The target is an MmcQ/YjbR family DNA-binding protein from Alphaproteobacteria.

Target sequence: MPSTPEEVRRLAGSLPEVTEGAHNGHPDFRILGRIFATLWVEEERLVLRLSHAQQVEWIEAEPNLFEAVDGAWGRRGWTSLTLWEADEDRLAAALLAAWREVAPAAYDQL

Starting nanobody, numbered sequentially along the chain: QVQLQESGGGLVQAGGSLRLSCVASGRTISRDLMVWFRQAPGKERKFVAAIGVSWINYAESVKGRFTISRDNAKNTVHLQMNSLKPEDTAVYYCHSVNLRTGESYWGKGTQVTVSS

Predicted structure:
């Protein structure tokens, strides 16, 4: 089944230490204050922080689902996921990958 | 009521192996996201390994040493831990996520202690 913004909120909230915030009217998800995902509700897109290696691998494997964000943010690993192309299993994998990419750095900033 | 029960922890010398199990009751976990986390004293919980329906993911610090697996017939997830190091010392928690509802559950944890 296609993923929805509501499912993003539920699945992100299932991960440890995650809080929901907002930036310029868009929900975002944070681990210890660091954003790992931003939800674009009207566009049905989820923007995720991935490692460079994961970004390259995932875009090559699933180009209808993933694309790099334009410009410098994309070069830093921010990757757009098209929600209607993802089932809940793939969405969970993506959220977890973004969470774990940011979590070690967030803990180090304490 | 959903319950997760971890087992298989204990004391082991560096270089040794342990096999953790997480047995679920109250729901079938064959289509759940299942995650192992660990928590050392005074530290935040850290990701170890996850298994979804069609994918597996590991923390970089455990790749090549740990293997996560699912035994759907026994409603169980395992974590095979080889080449253990003192820094692997932690309480290991099993976490399940119902992908349809977002409901999640934690086990009570099992202690792993690796001595040098």
């Amino acid at each position: 089944m296609p993923s929805t913004p509501e499912e993003v909120r539920r699945l992100a909230g299932s991960l440890p230490e995650v809080t929901e915030g907002a930036h310029n009217g868009h929900p975002d998800f944070r681990i210890l204050g660091r954003i790992f995902a931003t939800l674009w509700v009207e566009e049905e897109r989820l923007v995720l922080r991935l490692s460079h290696a994961q970004q390259v691998e995932w875009i090559e494997a699933e180009p209808n689902l993933f694309e790099a964000v334009d410009g410098a943010w994309g070069r830093r690993g921010w990757t757009s996921l098209t929600l209607w192309e993802a089932d809940e299993d793939r969405l969970a994998a993506a959220l977890l990958a973004a969470w774990r990419e940011v979590a070690p750095a967030a803990y180090d900033q304490l | 009521q959903v319950q997760l029960q971890e087992s298989g922890g204990g004391l082991v010398q560096a270089g040794g192996s342990l096999r953790l199990s997480c047995v679920a009751s109250g729901r079938t976990i064959s289509r759940d996201l299942m995650v192992w986390f660990r928590q050392a004293p005074g530290k935040e919980r850290k990701f170890v390994a996850a298994i979804g329906v069609s994918w597996i993911n590991y923390a970089e610090s455990v790749k090549g040493r740990f293997t996560i697996s699912r035994d759907n017939a026994k409603n169980t997830v395992h974590l095979q831990m080889n080449s253990l190091k003192p820094e692997d010392t932690a309480v290991y928690y099993c976490h399940s996520v119902n992908l349809r509802t977002g409901e999640s559950y934690w086990g009570k944890g099992t202690q792993v202690t690796v001595s040098s």

All structures and outcomes here are computed predictions, assessed at the binding interface, rather than measurements.

## Positions 53 and 104

Q: With the starting nanobody as the reference, what do V53I and S104D do?

A: The candidate is predicted to bind far worse. In the reference, V53 in CDR2 rests against target D89 and hydrogen-bonds to it through the backbone, while S104 in CDR3 grazes target S14. The substitutions add bulk and negative charge respectively, but no reliable pose emerges to show which matters.

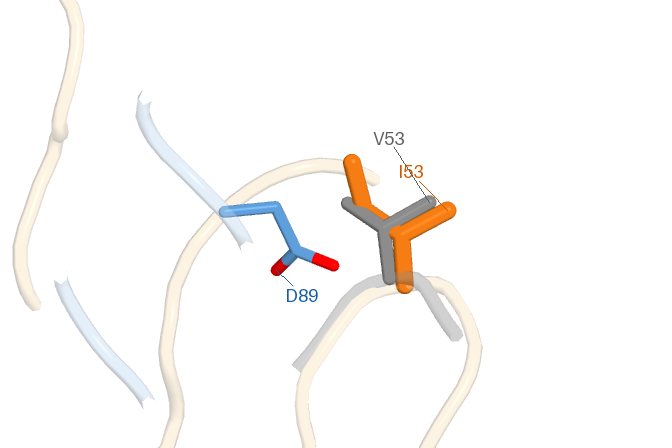
V53I beside target D89, overlaid on the reference pose, with the old side chain gray, the new one orange and target residues blue. Dashes in these pictures mark polar contacts in a single prediction; the text counts only contacts that most of the models share.

## Positions 33 and 99

Q: What happens when the binder takes L33I and L99K?

A: They are predicted to weaken binding greatly. L33 in CDR1 brushes target A92, and L99 in CDR3 lies against target E88 and D89. Lysine might seem a natural partner for those acids, yet the candidate cannot be placed with confidence, so the cause stays open.

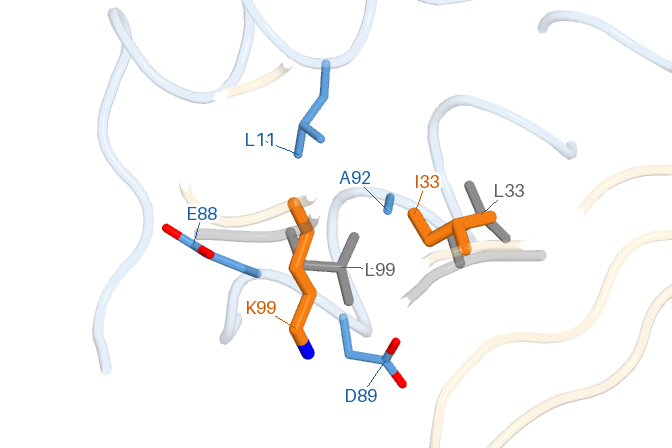
L99K and L33I with target L11, E88, D89 and A92.

## Positions 58 and 104

Q: How does the nanobody fare with Y58R and S104N?

A: It is predicted to bind better. N104 settles against target S14, which serine only skimmed. In CDR2, R58 gives up the backbone hydrogen bond that Y58 made to target R100, and framework K46 loses contact with target Y107. The longer polar side chain at 104 may outweigh these losses, though neither substitution is tested alone. This candidate becomes the reference.

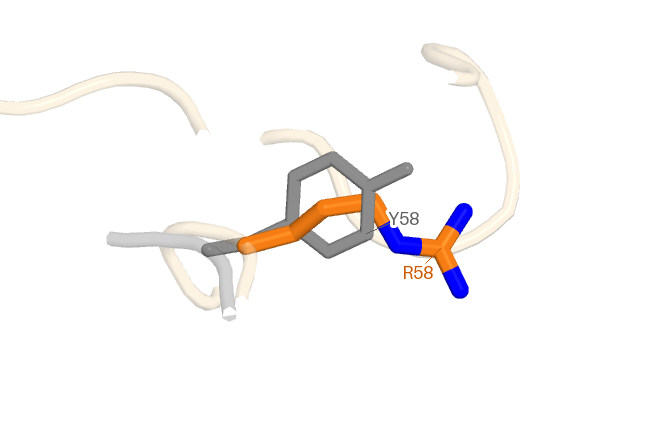
Y58R, with no target residue near enough to be drawn.

## Positions 31 and 104

Q: What follows from R31K and N104E in the binder?

A: The pair is expected to reduce affinity sharply. R31 in CDR1 has only a glancing contact with target E88, and lysine preserves its charge. Glutamate puts a longer, charged side chain where N104 meets target S14. That could be the more disruptive change, but the pose is too uncertain to tell.

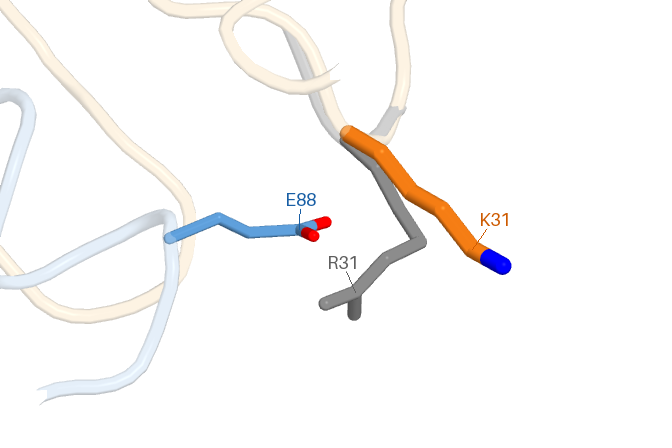
R31K near target E88, overlaid on the reference pose.

## Positions 100 and 104

Q: How does CDR3 respond to R100G and N104P?

A: The candidate is predicted to bind much worse. The binder's own R100 lightly touches target R10 and E88, and N104 sits against target S14. Glycine loosens a backbone and proline constrains it, so the loop may change shape, although no dependable pose is available to check.

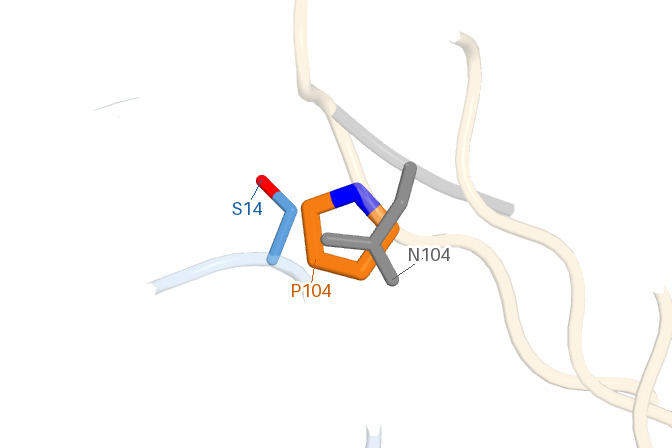
N104P beside target S14.

## Positions 33 and 99

Q: What if the binder's L33I is paired with L99Q?

A: This is predicted to impair binding severely, and the pose is unresolved. Glutamine, unlike the earlier lysine, is neutral, so added charge against target E88 and D89 cannot explain both results. Both candidates remove leucine's nonpolar surface at 99, but both also carry L33I near target A92.

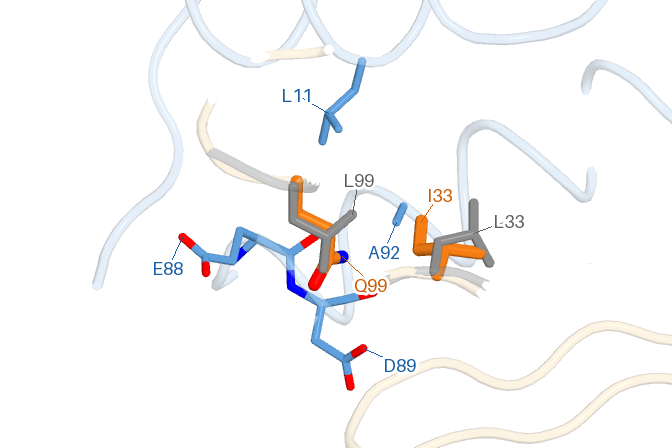
L99Q and L33I with target L11, E88, D89 and A92, overlaid on the reference pose.

## Positions 54 and 101

Q: What is the effect of S54R and T101N in the nanobody?

A: They are predicted to weaken binding markedly. S54 in CDR2 hydrogen-bonds to target D89 through both backbone and side chain, whereas T101 in CDR3 merely skims target R10. Arginine complements the acid's charge but may be too long for such close bonding. Without a trustworthy pose, that remains an inference.

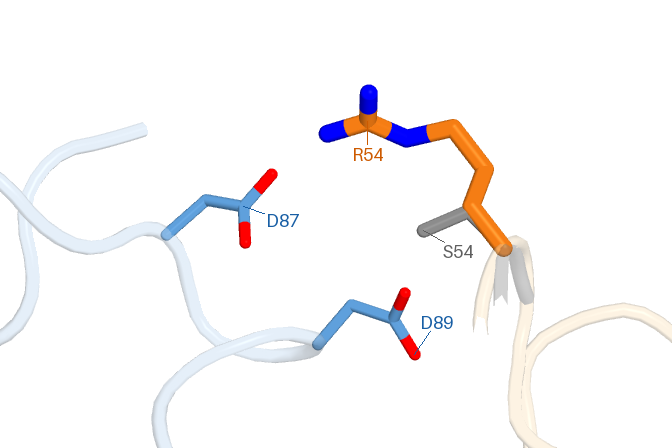
S54R near target D87 and D89, overlaid on the reference pose.

## Positions 33 and 54

Q: Where do L33F and S54D leave the binder?

A: It is predicted to bind far worse, with no clear placement on the target. Aspartate replaces a hydroxyl that bonds to target D89 with a charge likely to repel it. Phenylalanine also brings a large ring to the spot where L33 brushes target A92, so either could contribute.

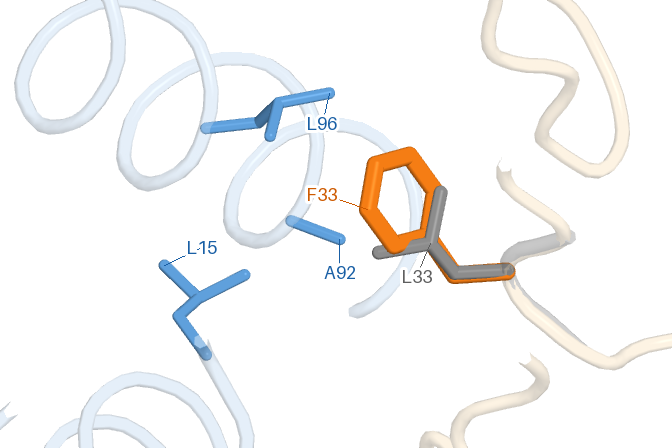
L33F with target L15, A92 and L96, overlaid on the reference pose.

## Positions 55 and 99

Q: What do tyrosines bring to the binder, as W55Y and L99Y?

A: They are expected to reduce affinity greatly. W55 in CDR2 hydrogen-bonds to target D89, including its backbone, and covers D89, A92, A93 and L96 along the helix. Tyrosine may not reproduce the indole's breadth and bonding geometry. However, L99 beside target E88 and D89 changes too, and the new contacts cannot be established.

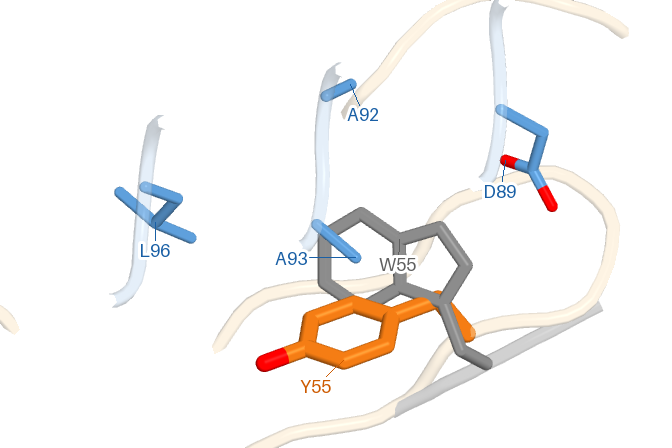
W55Y with target D89, A92, A93 and L96, overlaid on the reference pose.

## Positions 58 and 99

Q: What happens when the binder's L99Y comes with R58K?

A: The combination is predicted to impair binding heavily and yields no convincing pose. R58 hardly contacts target R100, and lysine keeps its charge. Suspicion therefore leans toward the bulkier ring at 99, against target E88 and D89, though it is not isolated.

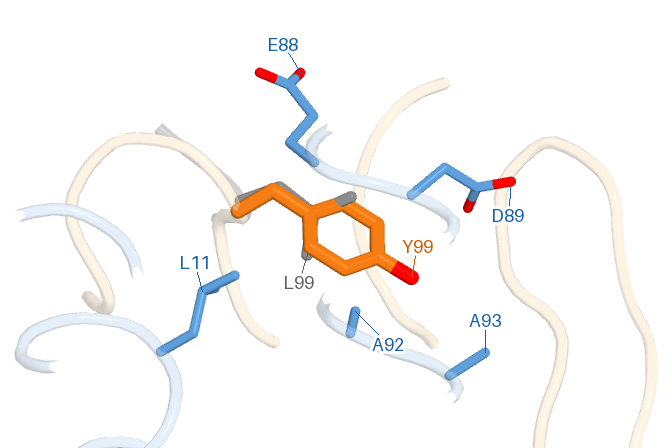
L99Y with target L11, E88, D89, A92 and A93, overlaid on the reference pose.

## Positions 52 and 98

Q: How does the nanobody take G52K and N98Y?

A: It is predicted to bind much worse. G52 in CDR2 just reaches target D89, and N98 in CDR3 just reaches target L11. Both substitutions add bulk, and a lysine at 52 could crowd the neighboring residues that hold D89. The placement is too doubtful to confirm this.

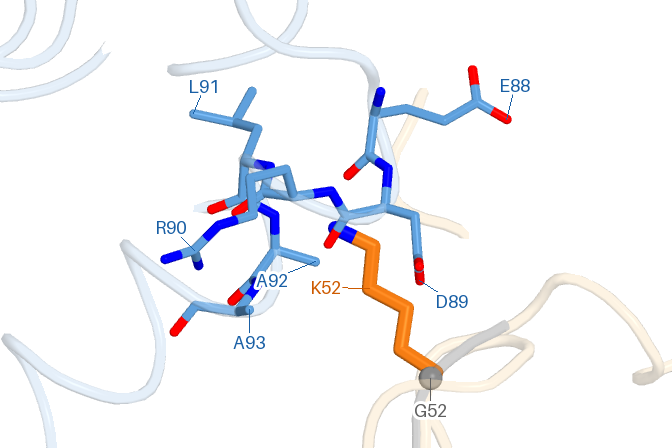
G52K with target E88, D89, R90, L91, A92 and A93, overlaid on the reference pose.

## Positions 57 and 58

Q: What comes of N57D and R58Y in CDR2?

A: Together they are predicted to strengthen binding. The hydrogen bond from binder N57 to target R100 becomes a salt bridge with D57, and the restored Y58 regains its backbone hydrogen bond to that arginine. Adding a negative charge and removing a positive one plausibly suits this basic spot, though the credit cannot be divided. This candidate is the new reference, with N104 retained.

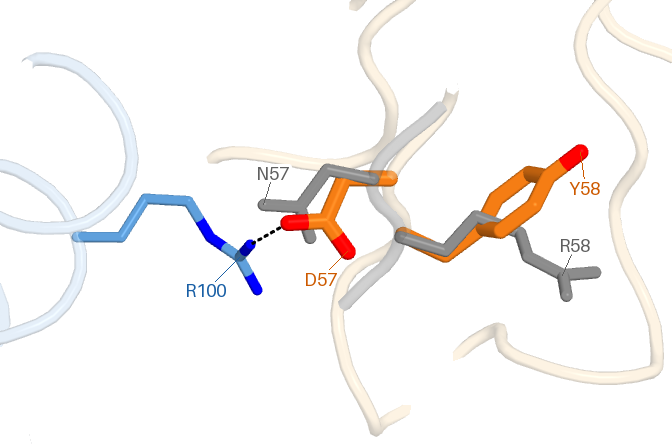
N57D and R58Y beside target R100.

## Positions 53 and 104

Q: What do threonines do in the binder, as V53T and N104T?

A: They are predicted to weaken binding substantially. T53 keeps the backbone hydrogen bond to target D89 and trades valine's packing for side-chain hydrogen bonding. T104 still rests on target S14. These contacts do not readily explain so large a loss, and they show that a new hydrogen bond need not improve the prediction.

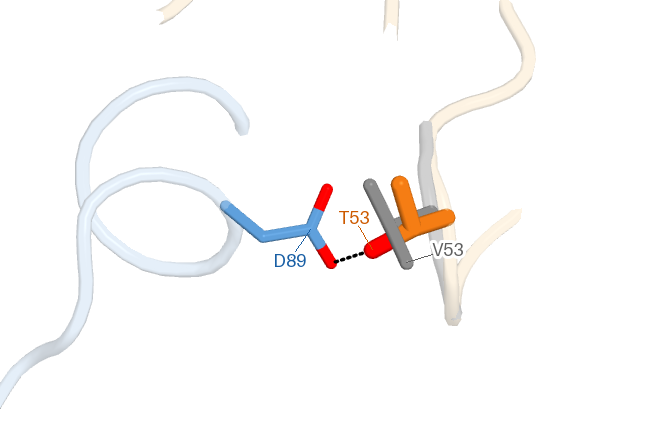
V53T beside target D89.

## Positions 53 and 54

Q: How do V53P and S54G in CDR2 play out?

A: The candidate is predicted to bind far worse and has no reliable pose. In the reference, both positions hydrogen-bond to target D89. Proline lacks the backbone NH to donate, and glycine lacks serine's hydroxyl, so the pair probably dismantles much of the hold on that acid.

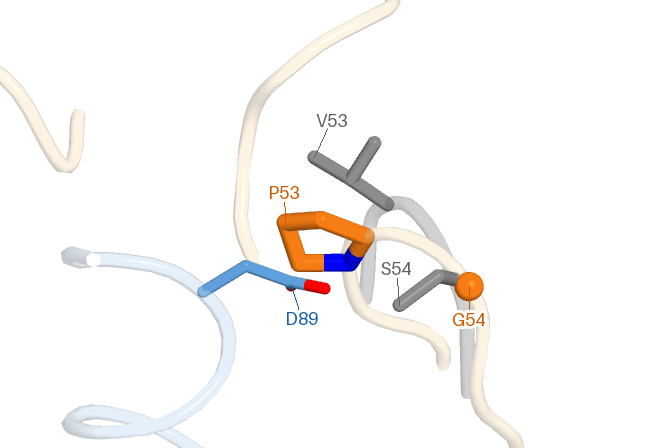
V53P and S54G beside target D89, overlaid on the reference pose.

## Positions 99 and 101

Q: What is the result of L99Y with T101S in CDR3?

A: The pair is expected to reduce affinity steeply. Y99 keeps leucine's contacts with target E88 and D89, reaches target L11 and A92, and hydrogen-bonds to D89. Binder W55 gains packing on D89, while S101 grazes target R10 as threonine did. The richer contacts do not account for the outcome, but L99Y now has poor predictions alongside three different partners, which suggests that the ring fits badly.

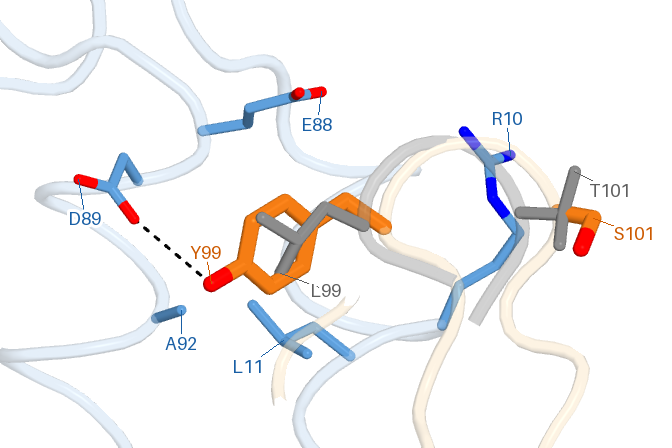
L99Y and T101S with target R10, L11, E88, D89 and A92.

## Positions 33 and 57

Q: What if the nanobody carries L33A and D57Y?

A: It is predicted to bind much worse. Tyrosine cannot form the salt bridge that D57 makes with target R100, and alanine shortens the side chain that brushes target A92. Losing the charge pair is a plausible cause, but there is no firm pose to examine.

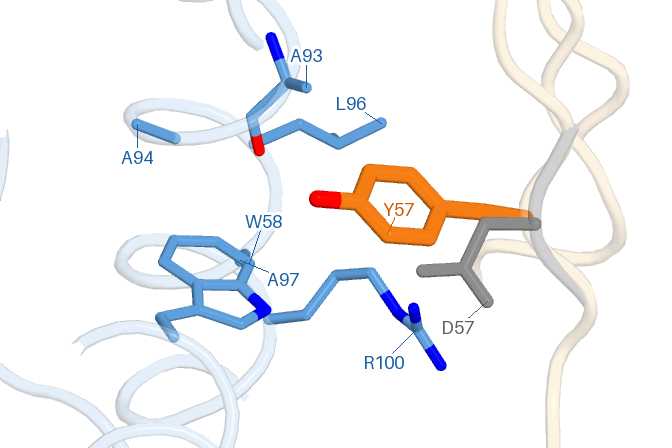
D57Y with target W58, A93, A94, L96, A97 and R100, overlaid on the reference pose.

## Positions 57 and 97

Q: And if the binder's D57Y is combined with V97I?

A: This is predicted to impair binding strongly, again leaving the pose uncertain. Isoleucine adds a little bulk where V97 in CDR3 meets target S14. The feature shared with the previous candidate is a bulky neutral ring replacing the acid at target R100, which points toward position 57 without proving it responsible.

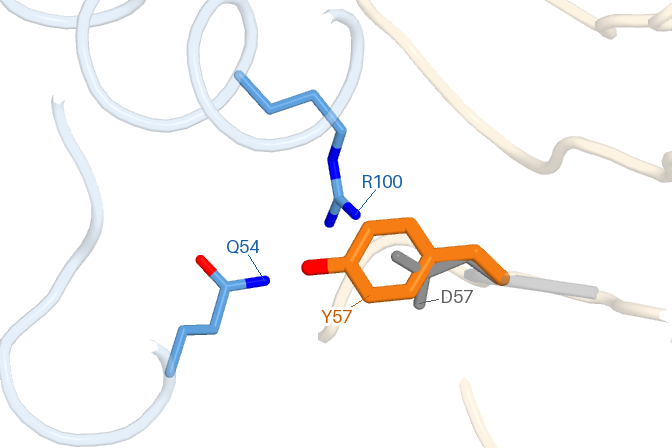
D57Y with target Q54 and R100, overlaid on the reference pose.

## Positions 53 and 54

Q: What do V53I and S54T do in CDR2?

A: They are predicted to leave binding about the same, and the reference stays. I53 preserves the packing and backbone hydrogen bond to target D89, and T54 preserves serine's bonding to it. Keeping a nonpolar side chain next to a small hydroxyl appears sufficient. This also casts suspicion on S104D in the first candidate, although the background differs.

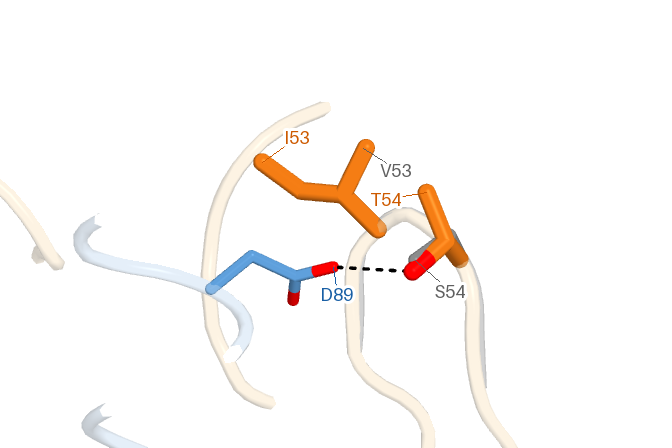
V53I and S54T beside target D89.

## Positions 53 and 100

Q: How does the binder fare with V53P and R100F?

A: It is predicted to bind far worse. P53 still lies against target D89 but loses the backbone hydrogen bond. Binder F100 retains the backbone hydrogen bond to target R10 that arginine makes in the reference. The missing bond at 53 is a likely contributor, though removing the charge at 100 may also matter.

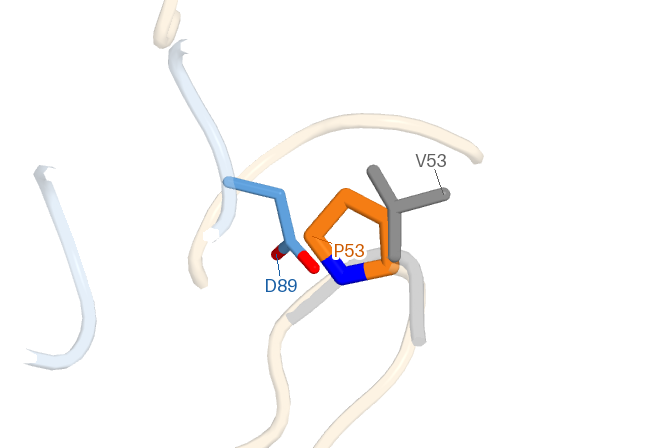
V53P beside target D89.

## What the target wants

Q: Which design comes out best, and what do the predictions favor?

A: The candidate made with N57D and R58Y is best overall. It differs from the start only by N57D and S104N, has a confidently modelled interface, and is predicted to bind far better than the starting nanobody.

Its sequence is: QVQLQESGGGLVQAGGSLRLSCVASGRTISRDLMVWFRQAPGKERKFVAAIGVSWIDYAESVKGRFTISRDNAKNTVHLQMNSLKPEDTAVYYCHSVNLRTGENYWGKGTQVTVSS

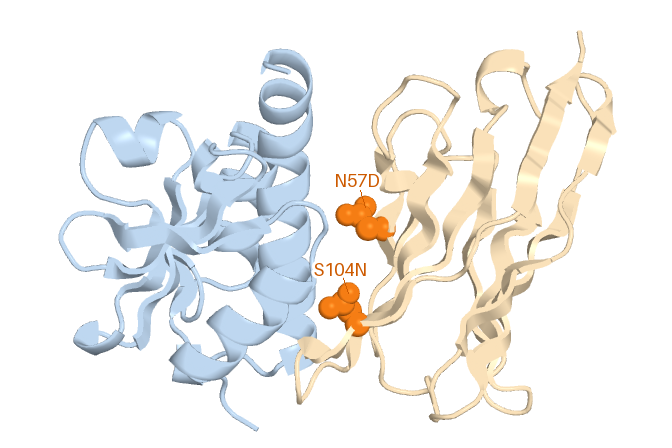
The whole final complex, with the target pale blue, the binder pale orange and side chains that differ from the start as orange spheres.

The predictions favor a CDR2 that holds target D89 closely. That means valine or isoleucine at 53 with its backbone NH available, serine or threonine at 54, and tryptophan at 55, which also covers target A92, A93 and L96. At target R100, they favor aspartate at binder position 57 for the salt bridge, with Y58 bonding through its backbone.

In CDR3, they favor leucine at 99 against target E88 and D89, and neutral, polar asparagine at 104 against target S14. Binder H95 and V97 also meet S14, and binder R100 bonds through its backbone to target R10. The framework adds aromatic packing, with F37 on target P16 and W99, F47 on target L96 and R100, and W106 on target P16, while E44 rests on target Y107. These framework positions and H95 are never varied, so their preferences are untested.

Every candidate changes two positions, so the cautions are inferences. The predictions argue against proline or threonine at 53, charge or glycine at 54, tyrosine at 55 or 57, and an acid, proline or threonine at 104. They also discourage replacing L33, G52 or L99, and adding a positive charge simply because a target acid is nearby.